Designing an antibody Fv against a CdiI immunity protein

The site on this CdiI immunity protein domain-containing protein from Alteromonadales mixes aromatic rings with charged side chains across helices and loops. A binder has to cover the rings while compensating any polar groups it pulls away from water.

Target sequence: MNRVEALEQIITFGGFREEAFGELVNFAFDCEVELFEVNNDILEVVLKKYLSNFISSDELEEWANFIECRDDVNYAKVEGFIYALANPELMGKITDNKIYKMLEVLSAS

Starting Fv: VH: QVQLVQSGAEVKKPGASVKVSCKAFGYNFELQAMHWVRQAPGQGLEWVGWIIPKKGDTNYAQKFQGRVTMTRDTSISTAYMELSRLRSDDTAVYYCARMGKDTRGIEIWGQGTMVTVSS VL: DIQMTQSPSSVSASVGDRVTIACRASESVSSYLNWYQQRPGKAPQLLIYAASNLYSGVPSRFSGSGSGTDFTLTINSLQPEDFATYYCQQTQSDYMTFGGGTKLEIK

Folding the sequences together gives this model.
Amino acid sequence: MNRVEALEQIITFGGFREEAFGELVNFAFDCEVELFEVNNDILEVVLKKYLSNFISSDELEEWANFIECRDDVNYAKVEGFIYALANPELMGKITDNKIYKMLEVLSAS
Amino acid sequence: QVQLVQSGAEVKKPGASVKVSCKAFGYNFELQAMHWVRQAPGQGLEWVGWIIPKKGDTNYAQKFQGRVTMTRDTSISTAYMELSRLRSDDTAVYYCARMGKDTRGIEIWGQGTMVTVSS
Amino acid sequence: DIQMTQSPSSVSASVGDRVTIACRASESVSSYLNWYQQRPGKAPQLLIYAASNLYSGVPSRFSGSGSGTDFTLTINSLQPEDFATYYCQQTQSDYMTFGGGTKLEIK
């Protein structure tokens, strides 16, 4: 699988997610080009996966940490949400109520 | 303790509709998805869909698109599944169910509601 | 939809035997694969989650293995109470699906 495919699998919780993490070690971590965008639609899908119990709070935090650590991922449109999910010790624990409030803010913007 | 209590058995004719209820106890009903799963007699399990009660967001299995409607009444912590244009192969036990976040598995099942569709 | 195929569809075995049940997904589900036990007239009960983790209260004679598309449930030293039907389930996609089941009959 190529670099963009690996990013997509990881960010969308695809079926080849474990393989995708393994493939990313074969590519340079630094990249002058943003290869994948996390937009409002992707974030909404992931937050609903949490509310439907398809992903745990730990998986959601790890997901946000992954996105923050990548130079090849553009998340500017959702930066505040990603920061909050990656930093629960600073921004509050990931809970059903918090995630639903994030969804409400997304639909209003 | 988390508990799911379902409505009683139903007998329907082909072409009718059925509405099964599921009352939830012991957790935040509004913010957690309620899943529905069915099982025909002597057959395997089929996922029907889920509803997140607060705003009524739903996700239905493709097989049931256009025939199933999931609703809720948050004031009584009750979810509903309505299946329309019933056929004899809709005869099944219908379960409401709750997945666990840490397992991604169904940890809590209702007792099941038998729906029989016969001419 | 991800198709889940179980084999065998049924098996007869004796108390003390080792039984192996296979589950294959039509596309990768990573490790998002659960196993359920269903006794006659009862709702299913979760046995194994994330391919290999025992759910709370499940005896250690049950084990699960695999990732991607090929998964196995193993019951070591079969007991009379293990007479049931076993289902695998994937939760990788937003459209969860179950295997067709394996009926375990005790001789």

All structures and outcomes here were computed, and none was checked by experiment. Numbering is sequential along each chain. Binder residues carry VH or VL, and residues without a chain label belong to the target.

In the starting design, the first baseline, VH L31, VH K54 and VH K55 lay against Y100, while both chains surrounded F54. VH K101 and VH R104 formed salt bridges with D96 and E59, respectively.

Trial 1 made VH K55L and VL T91L, and predicted affinity increased greatly. VH L55 kept the contact with Y100, and VL L91 that with F54. Y100 also gained packing from VH I52 and a hydrogen bond with the VH L31 backbone, although VH M99 left F54. Leucine probably suited these rings better than the more polar originals, but neither mutation was tested alone. Both entered the baseline.

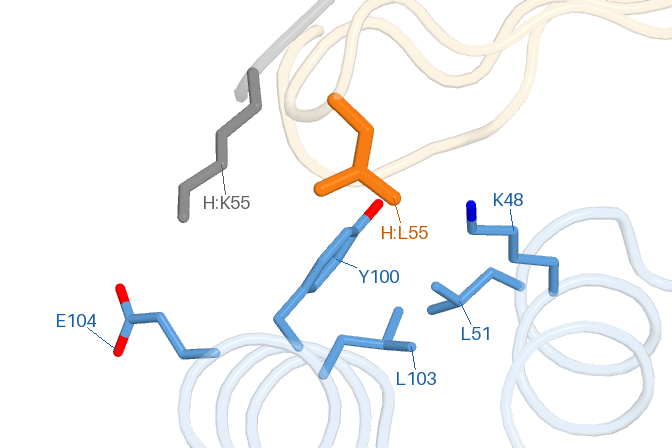
VH K55L is shown near Y100 and L103, with the old side chain gray, the new one orange and target residues blue. The close-ups each come from a single predicted structure, whose polar contacts are dashed; the discussion ignores those that don't recur across predictions.

Trial 2 combined VH L31M, VH I52E and VH G100E, and predicted affinity decreased sharply. VH L31 had touched Y100, VH I52 had packed against K48, L51 and Y100, and VH G100 had grazed N53. The variant could not be placed reliably, but burying a carboxylate against L51 and Y100 was plausibly costly.

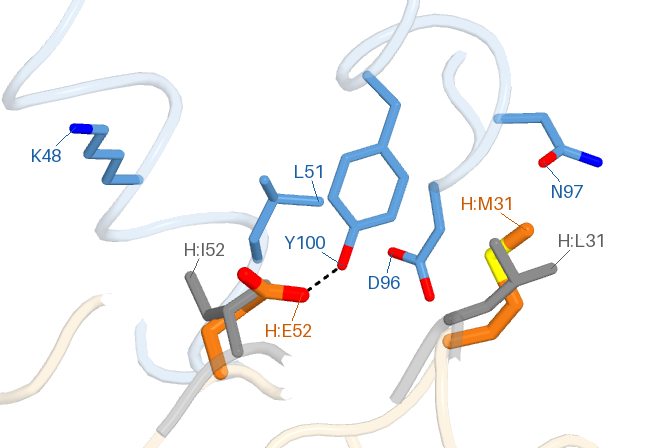
VH L31M and VH I52E appear with K48, L51 and Y100.

In trial 3, VL L91Q and VL D94W decreased predicted affinity. The glutamine still met F54, and the tryptophan lay against V45, K48 and K49, where aspartate had made little contact. That added packing may not have offset a polar amide beside F54 and the loss of VH R104's contact with I55.

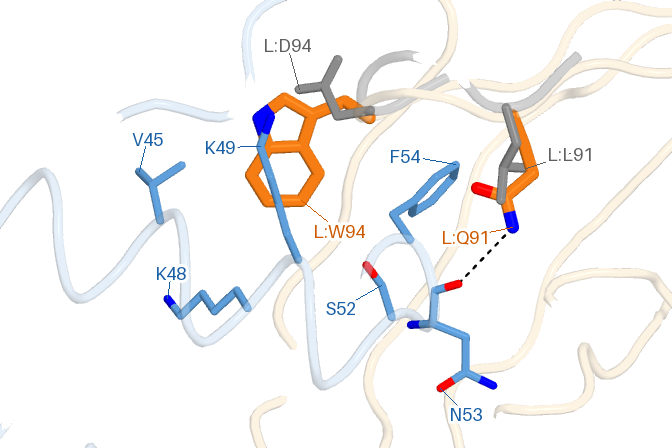
VL D94W and VL L91Q are drawn with V45, K48, K49 and F54.

Trial 4 paired VH K54I with VH K101R, and predicted affinity decreased. Isoleucine stayed on Y100, and arginine kept the lysine's bonds to Y50, N53 and D96 but no longer packed against N53. VH I52's packing and VH L31's hydrogen bond with Y100 disappeared, suggesting a looser hold on that ring.

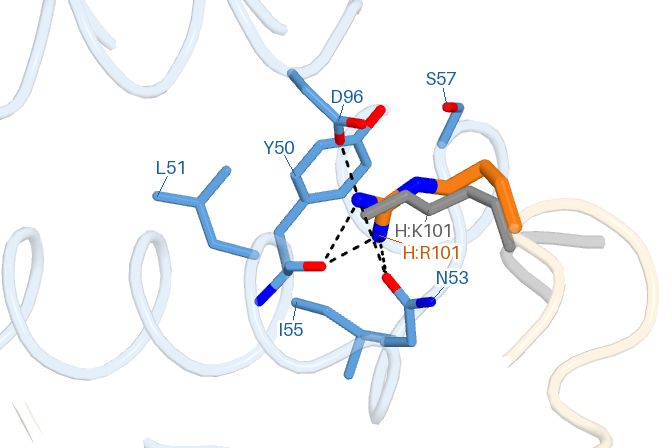
VH K101R is shown beside Y50, N53 and D96.

With VH K54L and VH D57Y, trial 5 brought a large decrease in predicted affinity. No dependable pose emerged. VH K54 had rested on Y100 and VH D57 had formed a salt bridge with K48, so losing either charge could have mattered.

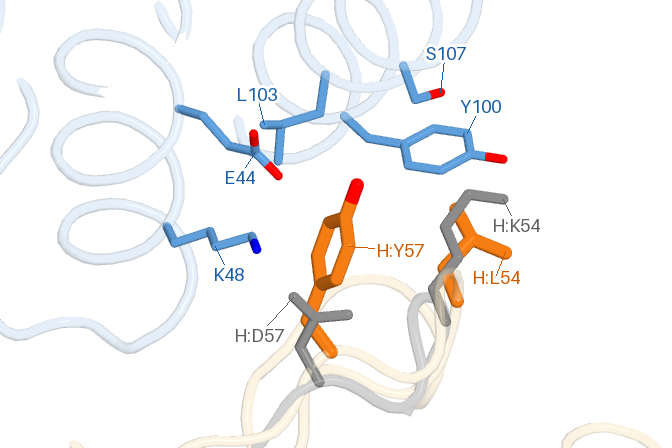
VH D57Y and VH K54L appear near K48 and Y100.

Trial 6 introduced VH L55Y and VL Q92F, and predicted affinity decreased steeply. The leucine had covered Y100, while the glutamine had only brushed the stretch from G14 to E18. The larger rings may have fitted poorly, though the modelled complex was too uncertain to tell.

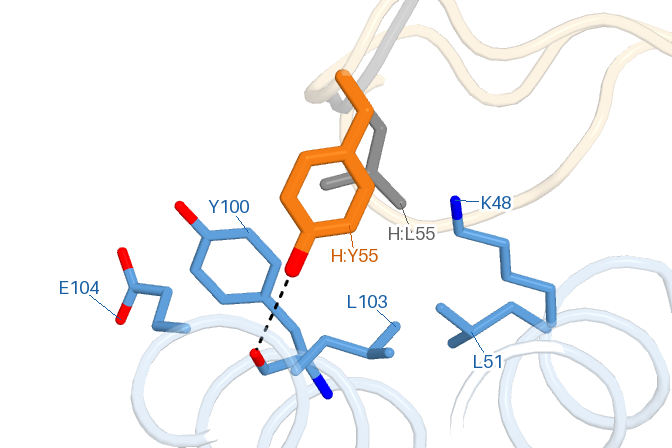
VH L55Y is drawn with Y100, L103 and E104.

Trial 7 brought together VH L55Y, VH K101R and VL Q92Y, greatly decreasing predicted affinity. VL Y92 added hydrogen bonds to the backbone of R17 and E18, and VH R101 retained the D96 salt bridge. VH Y55 still touched Y100, but that ring lost the same contacts as in trial 4. New hydrogen bonds, even one from VH K54 to Y100, apparently did not compensate.

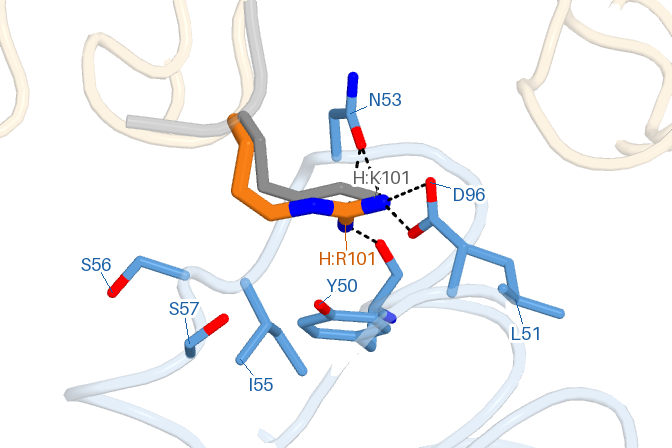
VH K101R is shown with Y50, N53 and D96.

Trial 8 tested VH L31F, VL D94F and VL Y95I, and predicted affinity decreased. VH F31 preserved the leucine's contacts with Y100, VL F94 settled against K49, and VL position 95 remained at the fringe of F54. The contacts did not explain the decrease.

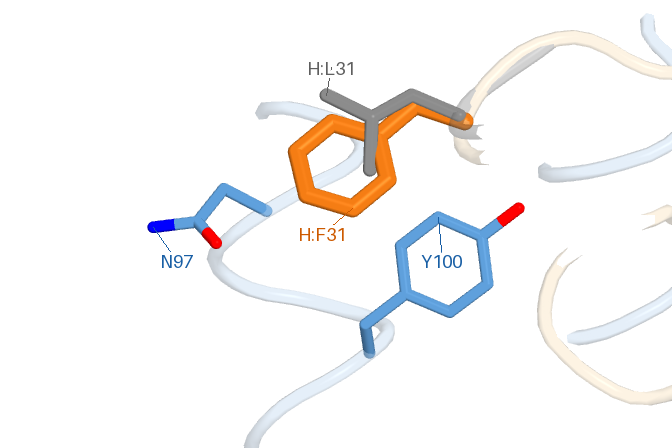
VH L31F appears beside N97 and Y100.

In trial 9, VH K54R, VH K101R and VH R104K increased predicted affinity. VH R54 stayed on Y100. VH R101 let go of N53 but held the Y50 backbone and D96, while VH K104 held the F54 backbone and E59 with less packing than before. Every swap preserved positive charge, so the gain may have come from side-chain reach and geometry. All three joined the baseline.

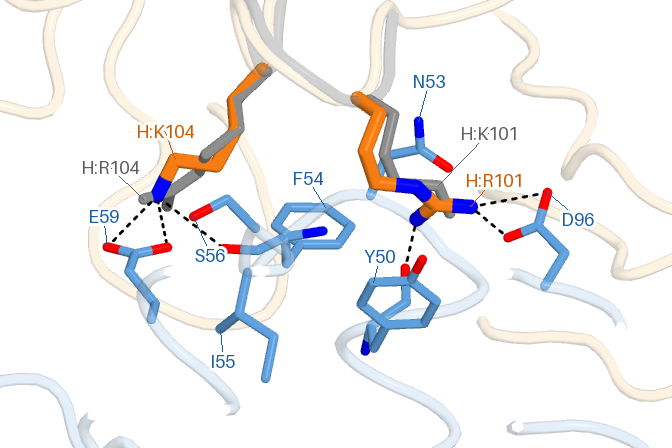
VH K101R and VH R104K are drawn with Y50, F54, E59 and D96.

Trial 10 made VH L31E and VL S93L, leaving predicted affinity essentially unchanged. Glutamate kept the backbone hydrogen bond to Y100 but gave up the packing and brought a like charge near D96. VL L93 reached G14 and G15, whereas serine had only skimmed F54. A loss and a gain may have cancelled, and neither mutation was kept.

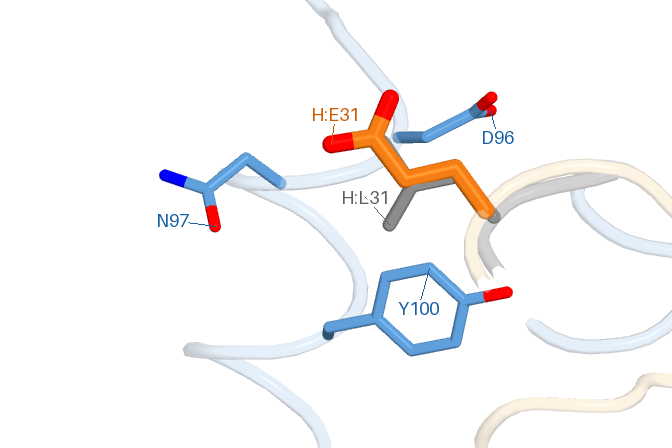
VH L31E is shown near D96, N97 and Y100.

Trial 11 combined VH L55Y with the reversions VH R101K and VH K104R, and predicted affinity decreased greatly. Tyrosine touched L103 as well as Y100, and the salt bridges survived, although VH position 104 lost its packing on I55. Every variant carrying VH Y55 had fared badly, which cast suspicion on it without isolating it.

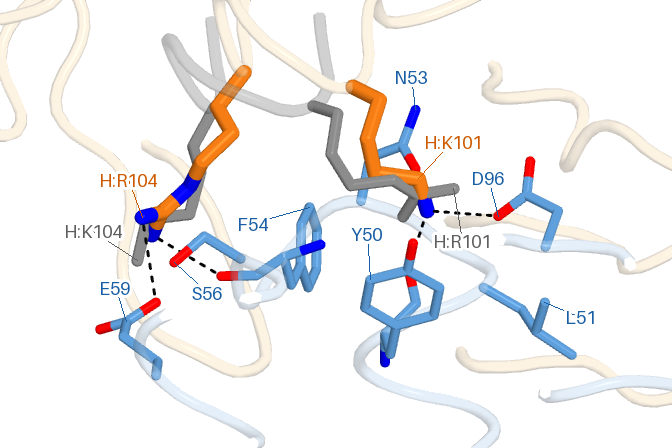
VH R101K and VH K104R appear with Y50, F54, E59 and D96.

Trial 12 introduced VH I52D and VL Y95K, and a steep decrease in predicted affinity followed. The isoleucine had lain against L51 and Y100, while the tyrosine had scarcely reached F54. No trustworthy pose was found. As in trial 2, an acid in a hydrophobic contact was a likely cause.

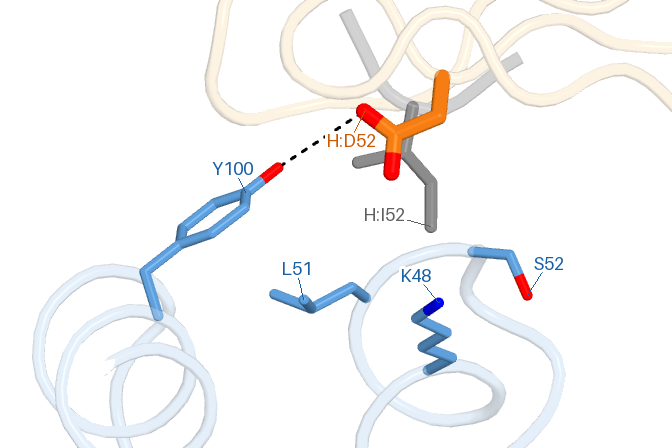
VH I52D is drawn beside L51, S52 and Y100.

Trial 13 tested VH M34I, VL L33R and VL A51T, and predicted affinity increased. None of these positions made a lasting target contact before or after. Nearby, the backbones of VH E30 and VL S31 gained hydrogen bonds to Y100 and E18, respectively, and VL S93 met G14, while VL Y32 lost its bond to E59. The mutations may have acted indirectly by reshaping the binding loops. All three passed into the baseline.

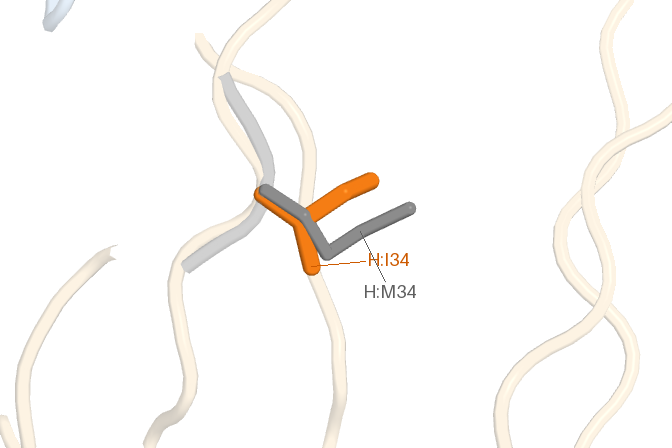
VH M34I is shown with no target residue close enough to draw.

In trial 14, VH A33N and VH R54F sharply decreased predicted affinity. The alanine had sat against S52, and the arginine had by now paired with E104 while resting on Y100. Crowding at S52 or loss of that salt bridge could have been responsible, but the variant's placement was uncertain.

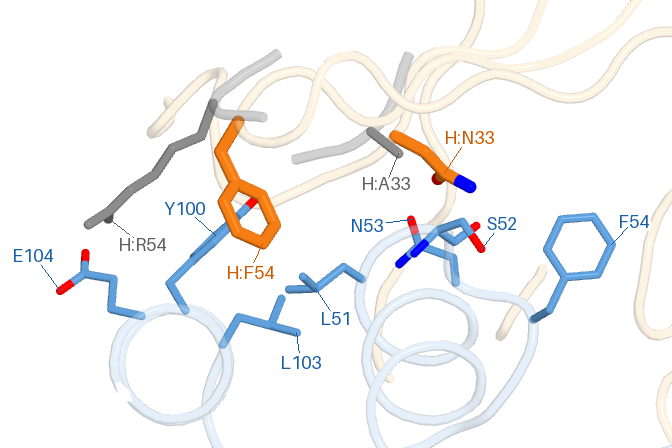
VH R54F and VH A33N, laid onto the earlier design's pose, appear with S52, Y100 and E104.

Trial 15 made VH R54L, VH R101V and VL Y95S, with a large decrease in predicted affinity. The mutations removed the charged partners of E104 and D96, along with a tyrosine at the edge of F54. No reliable complex was obtained, but the missing salt bridges offered the simplest explanation.

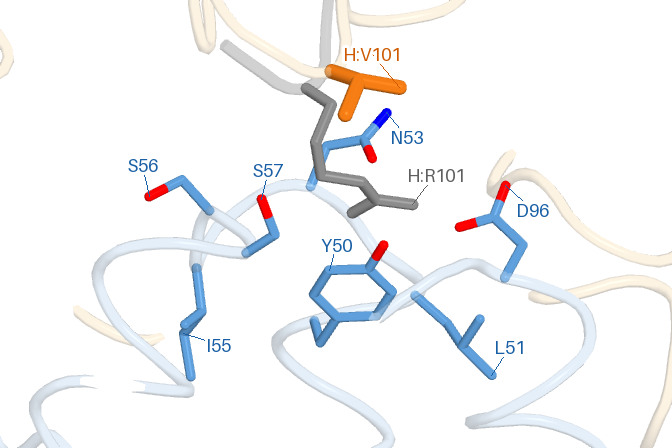
VH R101V is drawn near Y50, N53 and D96.

Trial 16 paired VH H35T with VL S31K, and predicted affinity decreased. Histidine had bonded to the S52 backbone and packed against F54, which the shorter threonine hardly reached. VL K31 lost the serine's hydrogen bonds to E18. New packing on F54 by VH W47 and VH M99 seemingly could not replace these polar contacts.

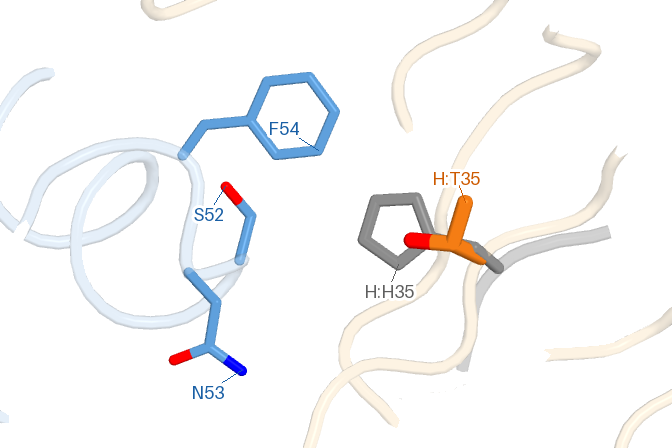
VH H35T is shown with S52, N53 and F54.

The best design overall came from trial 13, with predicted affinity far above the start. It carried VH M34I, VH K54R, VH K55L, VH K101R, VH R104K, VL L33R, VL A51T and VL T91L.

Final Fv: VH: QVQLVQSGAEVKKPGASVKVSCKAFGYNFELQAIHWVRQAPGQGLEWVGWIIPRLGDTNYAQKFQGRVTMTRDTSISTAYMELSRLRSDDTAVYYCARMGRDTKGIEIWGQGTMVTVSS VL: DIQMTQSPSSVSASVGDRVTIACRASESVSSYRNWYQQRPGKAPQLLIYATSNLYSGVPSRFSGSGSGTDFTLTINSLQPEDFATYYCQQLQSDYMTFGGGTKLEIK

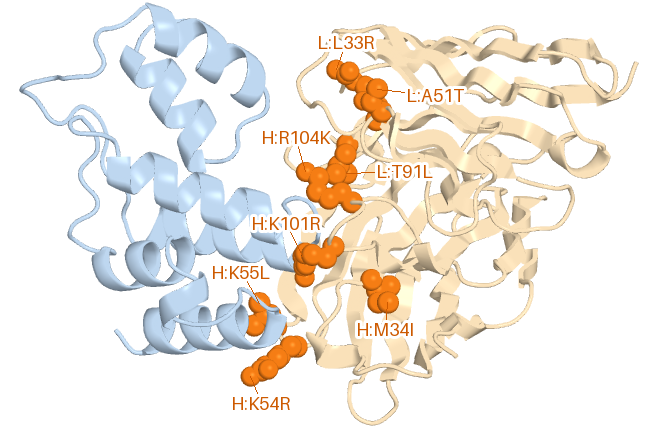
The final complex is shown with the target pale blue, the binder pale orange and side chains that differ from the start as orange spheres.

Because mutations always came in groups, preferences at single positions remained inferences. The predictions favored aliphatic side chains against the target's rings: VH L31, VH I52 and VH L55 around Y100, and VL L91 on F54. They also favored complementary charges, with VH R54 facing E104, VH R101 facing D96, VH K104 facing E59 and VH D57 facing K48. A small VH A33 and hydrogen bonds from VH H35 and VL S31 rounded out the preferred interface. The predictions argued against acids at VH 52, tyrosine at VH 55, and trading charged interface residues for hydrophobic ones, even where that added packing.